An exposed β-strand that mixes charged and hydrophobic side chains poses several chemical problems at once. A binder has to supply hydrogen-bond partners for the backbone, cover the nonpolar surface, and accommodate the acids and bases alongside it. The site considered here is such a strand, with its neighbouring helix and loops, on 6-carboxy-5,6,7,8-tetrahydropterin synthase.

Target sequence: MSDSRYKVRVSKDYLVFCSGHFITYLGDQCERIHGHNYRVAVEVEDDLDQNHYVFDFIALKDLTHAITDELDHRMLLPTESTQILLEDDGPNWRVRYQDRYWSFPRNECALLPIANTTAELLANYIAGRLREALTSRGLALPRVMRVEVEESFGQSAEVEWRK

Starting minibinder, 83 residues: MLELYEDDFSEEAEEEVLKEVEEYAKEKGYNAEEVKRKAREAFERGKLRFAIFQVEGYEFALKLEFDPNGEVYLVIMILKRKR

Structure prediction before any mutation:
Amino acid sequence: MSDSRYKVRVSKDYLVFCSGHFITYLGDQCERIHGHNYRVAVEVEDDLDQNHYVFDFIALKDLTHAITDELDHRMLLPTESTQILLEDDGPNWRVRYQDRYWSFPRNECALLPIANTTAELLANYIAGRLREALTSRGLALPRVMRVEVEESFGQSAEVEWRK
Amino acid sequence: MLELYEDDFSEEAEEEVLKEVEEYAKEKGYNAEEVKRKAREAFERGKLRFAIFQVEGYEFALKLEFDPNGEVYLVIMILKRKR
Repeated sequence: MSDSRYKVRVSKDYLVFCSGHFITYLGDQCERIHGHNYRVAVEVEDDLDQNHYVFDFIALKDLTHAITDELDHRMLLPTESTQILLEDDGPNWRVRYQDRYWSFPRNECALLPIANTTAELLANYIAGRLREALTSRGLALPRVMRVEVEESFGQSAEVEWRK
Repeated sequence: MLELYEDDFSEEAEEEVLKEVEEYAKEKGYNAEEVKRKAREAFERGKLRFAIFQVEGYEFALKLEFDPNGEVYLVIMILKRKR
């Protein structure tokens, strides 16, 4: 018997998050604060013969939406950065880059365990969160998972996890 | 932070990774020969099973990760902005 692979893709107009950020680059530079209306698409592929079931589209959609909600209307801050320093002062996150300083209300921040808030690392963060969410619900991880994050018109990044 | 498991990466494993990278590039319409060639060069320079390179203006970052069950995953990250 020939094996078949199936693909499930979730791409909805509401899978977006509007967030502020800045990234570090060139080893010693940091952008000025700015933001994007990020769009997210998620795709999974797996073998039909091994599972006999189609991957749950609704669950994938709902999990992705929950993750984008956590990022939406937030200042994205990279906890694993070696250049952007984050200090907890209770009601605020204090942020420093060299001689530059910011303070953001805690409830307006999303602290992400990534080294930099680039589109590709955001895509990988979302993929990781989806994998954690699937695992915590007892769902099998698919052979292939793709997450695409578009940060602006004509500019996107994609991460693919393959077994 | 950069302490990866170098002794877990054999020549056989590298060729399997490069084959999957080539297949990915074919599926996505990138120049598969060039992607594979640059991935191989970057892996040899990196020593850490991590590769960053550009093909036709697209930036690729490849790495190996372990899932919670100890299986190895190939992670492919691409910035889709032609440079």

All structures and binding effects described here are computed, and it would take experiments to confirm them.

In the starting model, the binder's third strand runs along the target strand. Binder residues Leu74, Ile76, Ile78 and Lys80 form backbone hydrogen bonds with target residues Arg162, Glu160, Glu158 and Ser156, respectively. Tyr73, Val75 and Met77 of the same binder strand contribute side-chain packing, while the binder's first helix adds salt bridges and its second strand flanks the site. Each candidate carries one mutation and is compared with the incumbent, the best design so far, from which it is made.

If the binder is given M77Y, it is predicted to bind the target worse. Met77, on the binder's third strand, lies against target Asn124 and Val159, where helix meets strand. With tyrosine there, the complex cannot be modelled reliably. A flexible methionine can bend to fit a space between two structural elements, and a rigid ring probably cannot do the same.

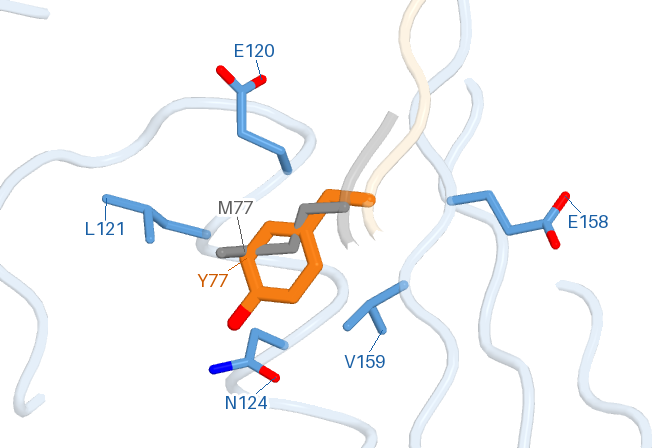
M77Y overlaid on the incumbent's pose near target Glu120, Asn124 and Val159, with the old side chain in gray, the new one in orange and target residues in blue. Dashes in these pictures mark polar contacts in a single prediction; the text goes by what most predictions agree on, which may be fewer bonds.

Under D67Y, the interface with the target is expected to become weaker. Asp67, on the binder's second strand, only grazes target Arg131, so there is little direct contact to lose. Even so, the tyrosine candidate has no dependable placement on the target. The contacts leave this unexplained, although the ring's bulk is a possible cause.

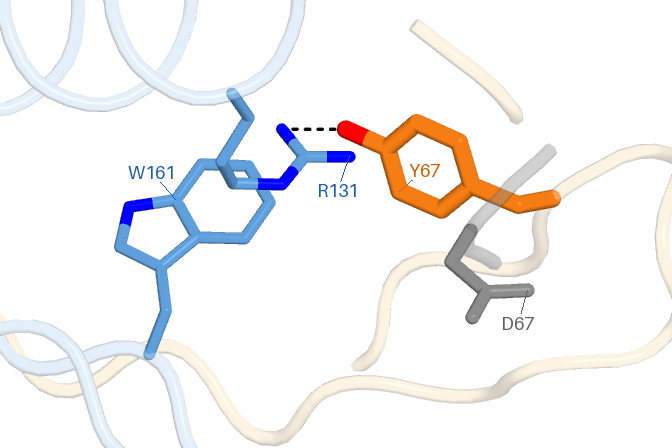
D67Y beside target Arg131 and Trp161.

Engineered into the incumbent, the I76V mutation loosens predicted binding. Binder Ile76 pairs with target Glu160 through its backbone, in the middle of the joined strands. Valine has the same backbone groups and is just one carbon smaller, yet the binder's position becomes uncertain. That carbon may support local packing, since the hydrogen bond alone does not account for the difference.

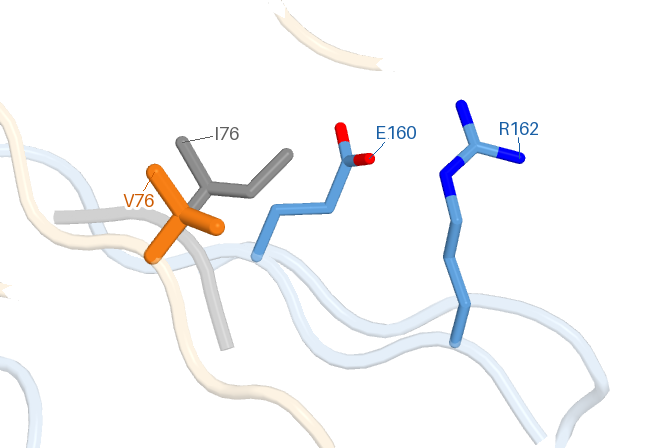
I76V with target Glu160 and Arg162.

Y73L renders the binder less potent at binding the target, according to the prediction. Binder Tyr73, near the beginning of the third strand, rests against target Arg131, Trp161, Arg162 and Lys163. Leucine yields no trustworthy model of the complex. It remains hydrophobic, but presumably lacks the reach and flat face needed to span an indole and several long basic side chains.

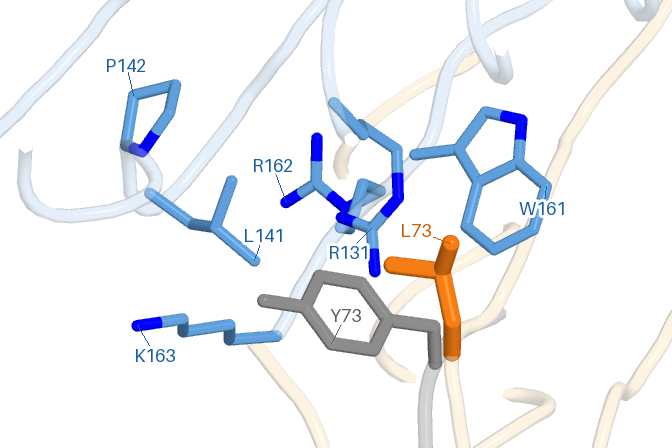
Y73L superimposed on the incumbent's pose among target Arg131, Trp161, Arg162 and Lys163.

Given V75W, the binder is expected to bind the target worse. Val75 of the binder's third strand sits against target Trp161, and with tryptophan in its place no clear binding mode emerges. Two indoles can stack well when they have room. Here the paired backbones hold the chains close, and likely leave too little space for a second one.

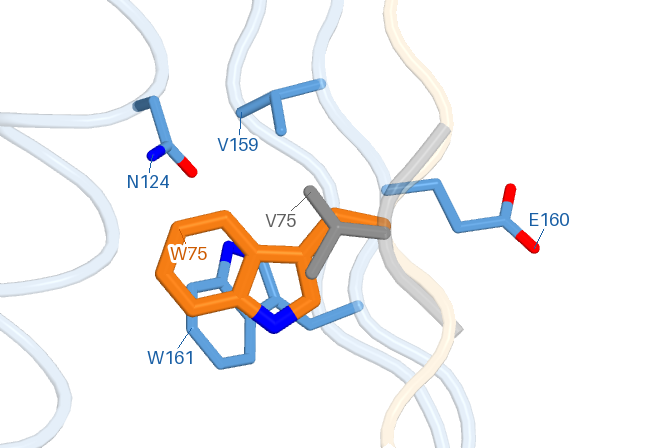
V75W placed on the incumbent's pose near target Asn124, Val159 and Trp161.

Under M77H, the modelled interface becomes weaker. The binder again gives up the methionine that contacts target Asn124 and Val159, and again cannot be positioned with confidence. Histidine is smaller than tyrosine but is also a rigid ring with polar atoms, which suggests that shape and polarity matter here as well as size. The starting design remains the incumbent.

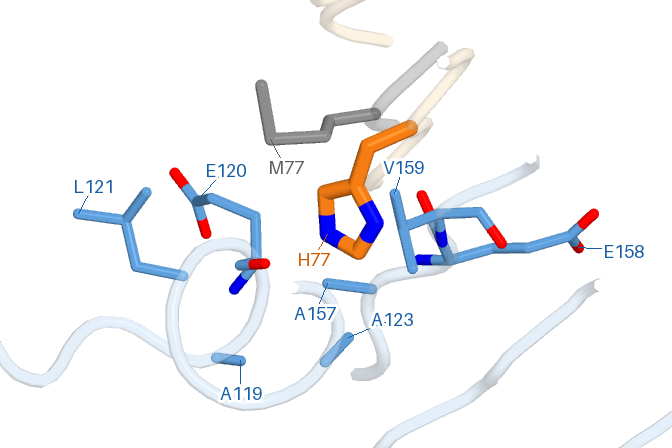
M77H overlaid on the incumbent's pose beside target Glu120, Leu121, Ala123 and Val159.

Introduced into the incumbent, the D67L mutation is predicted to tighten binding. Where the binder's aspartate brushes target Arg131, leucine lightly touches target Leu141 and Trp161. Nearby, binder Tyr73 trades its contact with Arg131 for packing against Leu141 and a hydrogen bond to the backbone of target Pro142. A carboxylate is costly to shield from water, so a medium-sized nonpolar residue plausibly suits this hydrophobic patch better. Because leucine's own contacts are light, some of the benefit may come through Tyr73. D67L is carried forward.

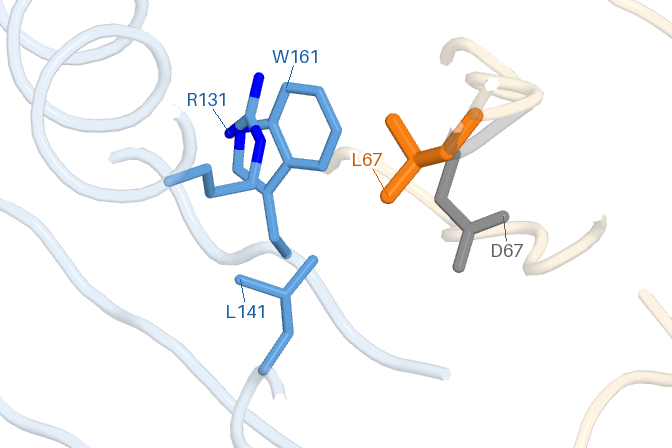
D67L with target Arg131, Leu141 and Trp161.

L74Q is predicted to render the binder far less potent at binding the target. Binder Leu74 makes a backbone hydrogen bond with target Arg162 at one end of the strand pairing. Glutamine could in principle keep that bond, but the candidate has no reliable bound structure. The leucine side chain may help hold the strand in place through hydrophobic packing that a polar amide cannot supply.

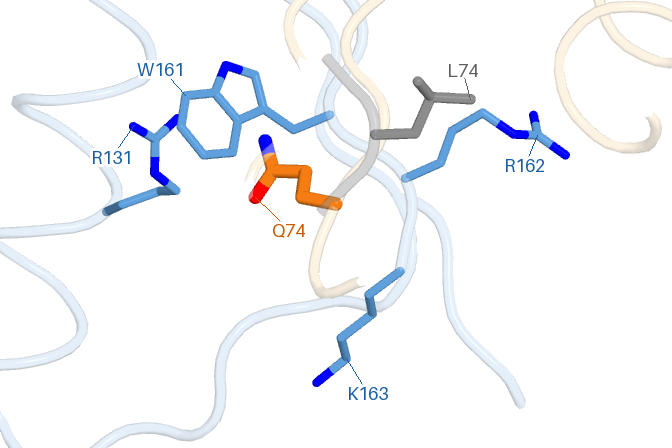
L74Q laid over the incumbent's pose near target Trp161, Arg162 and Lys163.

If the binder receives I76W, it is expected to bind far worse. The incumbent's Ile76 is hydrogen-bonded to the backbone of target Glu160, whereas the tryptophan candidate's contacts cannot be assigned with confidence. Since both a smaller and a much larger hydrophobic residue lose ground, this position seems to need a fairly exact fit.

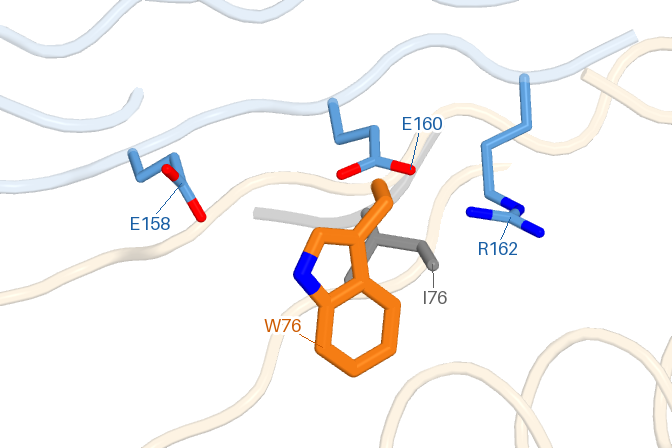
I76W superimposed on the incumbent's pose along target Glu158, Glu160 and Arg162.

Under V75R, the computed interface becomes much weaker. The binder loses the valine that rests on target Trp161, and its placement is no longer well defined. Arginine would bring a long, charged side chain into a largely nonpolar spot, close to the like charge of target Arg131. Crowding, as suspected for tryptophan, may be compounded by the cost of burying that charge.

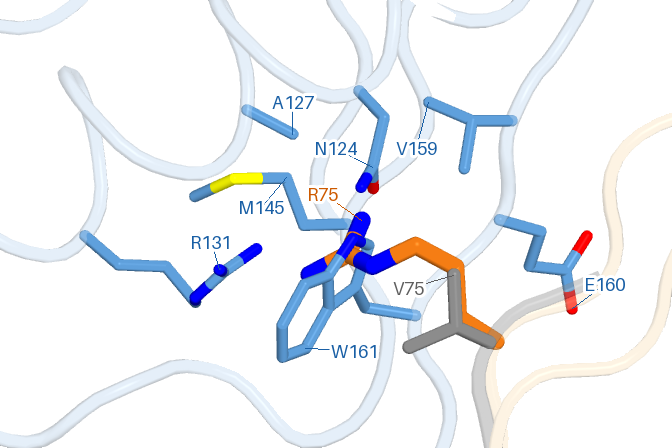
V75R overlaid on the incumbent's pose among target Ala127, Arg131, Met145, Val159 and Trp161.

Built into the incumbent, the I78V mutation tightens predicted binding. Binder residue 78, further along the third strand, keeps its backbone hydrogen bond with target Glu158, and no contact is gained or lost. Both side chains are β-branched and suit a strand, and the contacts do not reveal why the smaller is preferred. The same substitution is unfavorable at position 76, so the effect evidently depends on the surroundings. I78V joins D67L in the incumbent.

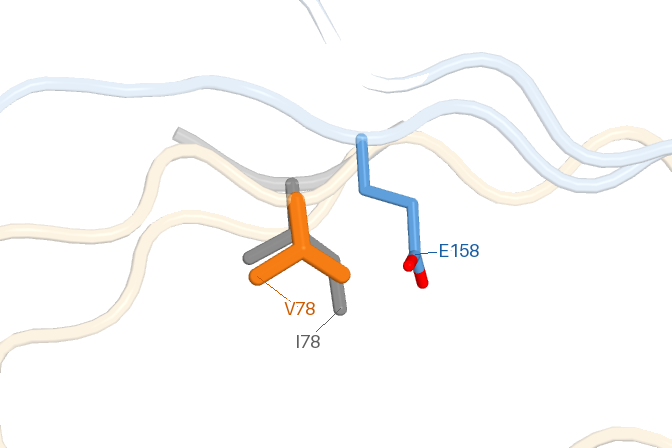
I78V next to target Glu158.

E20W is expected to render the binder far less potent at binding the target. Glu20, on the binder's first helix, forms a salt bridge with target Arg162. Tryptophan cannot make that ion pair, and the candidate finds no convincing position on the target. An indole can stack with arginine, but here that possibility apparently does not make up for the lost charge or the added bulk.

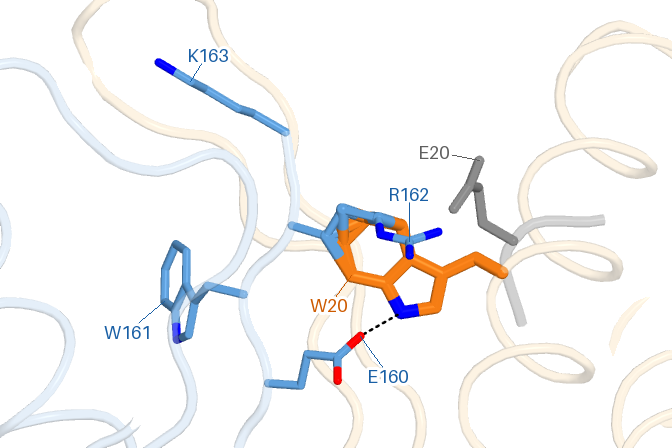
E20W near target Glu160, Arg162 and Lys163.

If the binder is given L67Y, it is predicted to bind the target worse. In the current incumbent's model, binder Leu67 leans on target Arg131. Tyrosine keeps that contact and adds one with target Trp161, but its neighbours lose theirs. Binder Glu65 comes away from Trp161, and binder Tyr73 gives up both its hydrogen bond to target Pro142 and its packing against target Arg162. The ring seems to disturb more than it contributes, which would also fit the result for D67Y. Leucine stays.

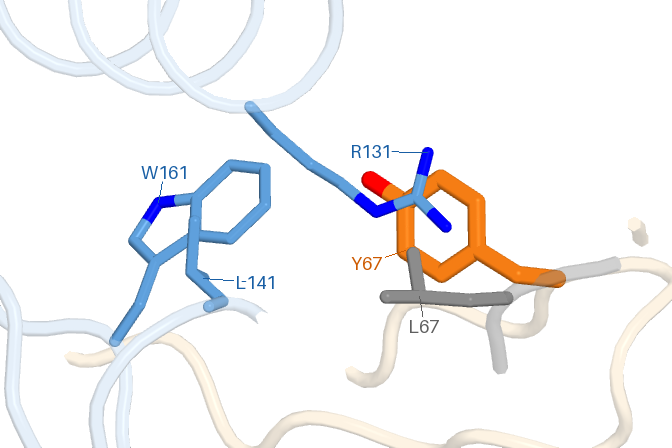
L67Y with target Arg131, Leu141 and Trp161.

Under V75M, the interface is expected to become far weaker. In place of the contact between binder Val75 and target Trp161, there is only an uncertain model of the complex. Methionine is uncharged and hydrophobic, so charge cannot be the whole problem at this position. Tryptophan, arginine and methionine are all longer than valine and all lack its β-branch, which points to a need for a compact residue that favors a strand.

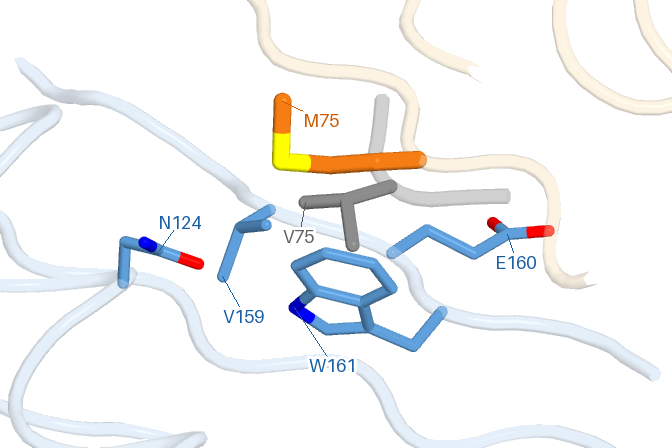
V75M beside target Asn124, Val159 and Trp161.

Engineered into the incumbent, the E59R mutation tightens computed binding. Glu59, on the binder's second strand, puts a negative charge close to target Glu120. Arginine reverses that charge but makes only marginal contact with Glu120, and no salt bridge appears. The gain probably comes from relieving repulsion, perhaps with some attraction at a distance. E59R is kept, along with D67L and I78V.

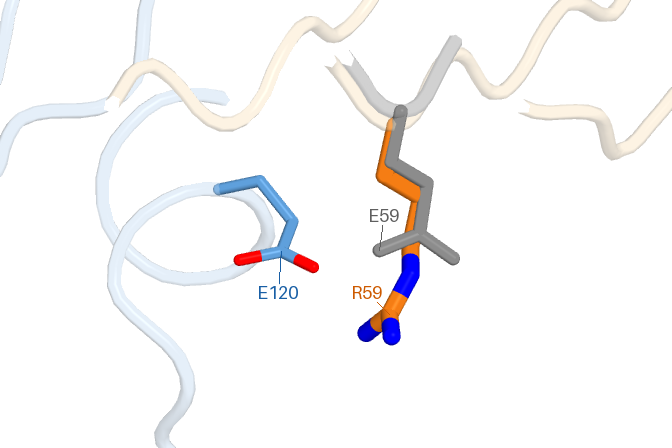
E59R next to target Glu120.

Y73I renders the binder less potent in predicted binding. Isoleucine still reaches target Leu141, Trp161 and Lys163, but it misses target Arg162 and has no hydroxyl to offer the backbone of target Pro142. Elsewhere, binder Tyr24 loses its packing with Arg162, binder Lys28 its salt bridge with target Glu160, and binder Glu65 its contact with Trp161. Together with Y73L, this suggests that hydrophobicity alone cannot replace tyrosine, though neither candidate separates the value of the ring from that of the hydroxyl.

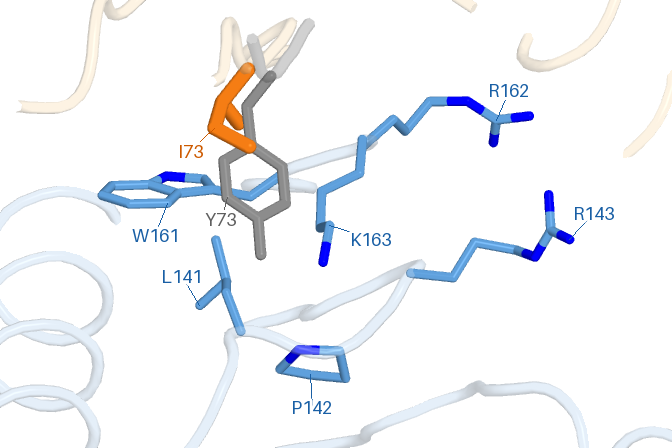
Y73I among target Leu141, Pro142, Trp161, Arg162 and Lys163.

Given M77K, the binder is predicted to bind the target far worse. In the incumbent, Met77 fits against target Glu120, Asn124 and Val159, while the lysine candidate cannot be placed reliably. Lysine is as flexible as methionine and might seem a good partner for Glu120, but its charge would probably be partly buried near Val159. Taken with the tyrosine and histidine results, this implies a preference for a side chain that is both pliable and nonpolar.

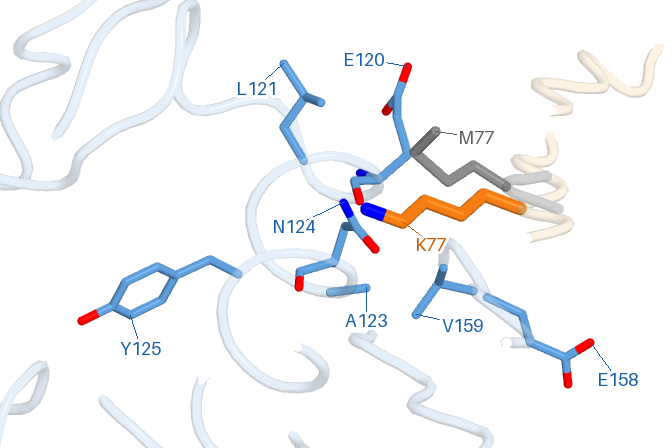
M77K laid over the incumbent's pose near target Glu120, Asn124 and Val159.

The best design in the series carries E59R, D67L and I78V. It is predicted to bind far better than the starting design, and its interface is modelled with confidence.

Final sequence: MLELYEDDFSEEAEEEVLKEVEEYAKEKGYNAEEVKRKAREAFERGKLRFAIFQVEGYRFALKLEFLPNGEVYLVIMVLKRKR

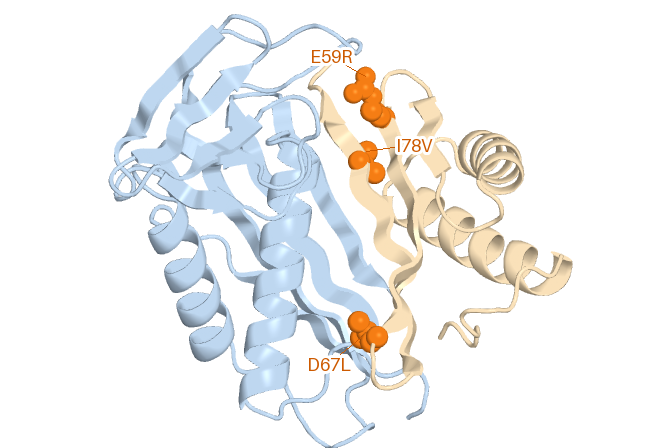
The whole final complex, with the target in pale blue, the binder in pale orange and the side chains changed by E59R, D67L and I78V as orange spheres.

For this target, the predictions favor a binder strand that pairs backbone to backbone with target Ser156, Glu158, Glu160 and Arg162. Side chains matter even where the contact is through the backbone: of the residues tried, the binder does best with leucine at 74, isoleucine at 76 and valine at 78. On the strand's other face, the models favor compact Val75 against target Trp161, flexible and nonpolar Met77 against target Asn124 and Val159, and Tyr73 reaching from Trp161 to the target loop at Leu141 and Pro142.

Around that strand, the predictions favor a medium-sized aliphatic residue at binder position 67, an acid at 20 to meet target Arg162, and a base at 59 near target Glu120. They argue against longer side chains at 75, rings or a positive charge at 77, a polar amide at 74, aliphatic substitutes at 73, and bulky aromatics at 20, 67 and 76.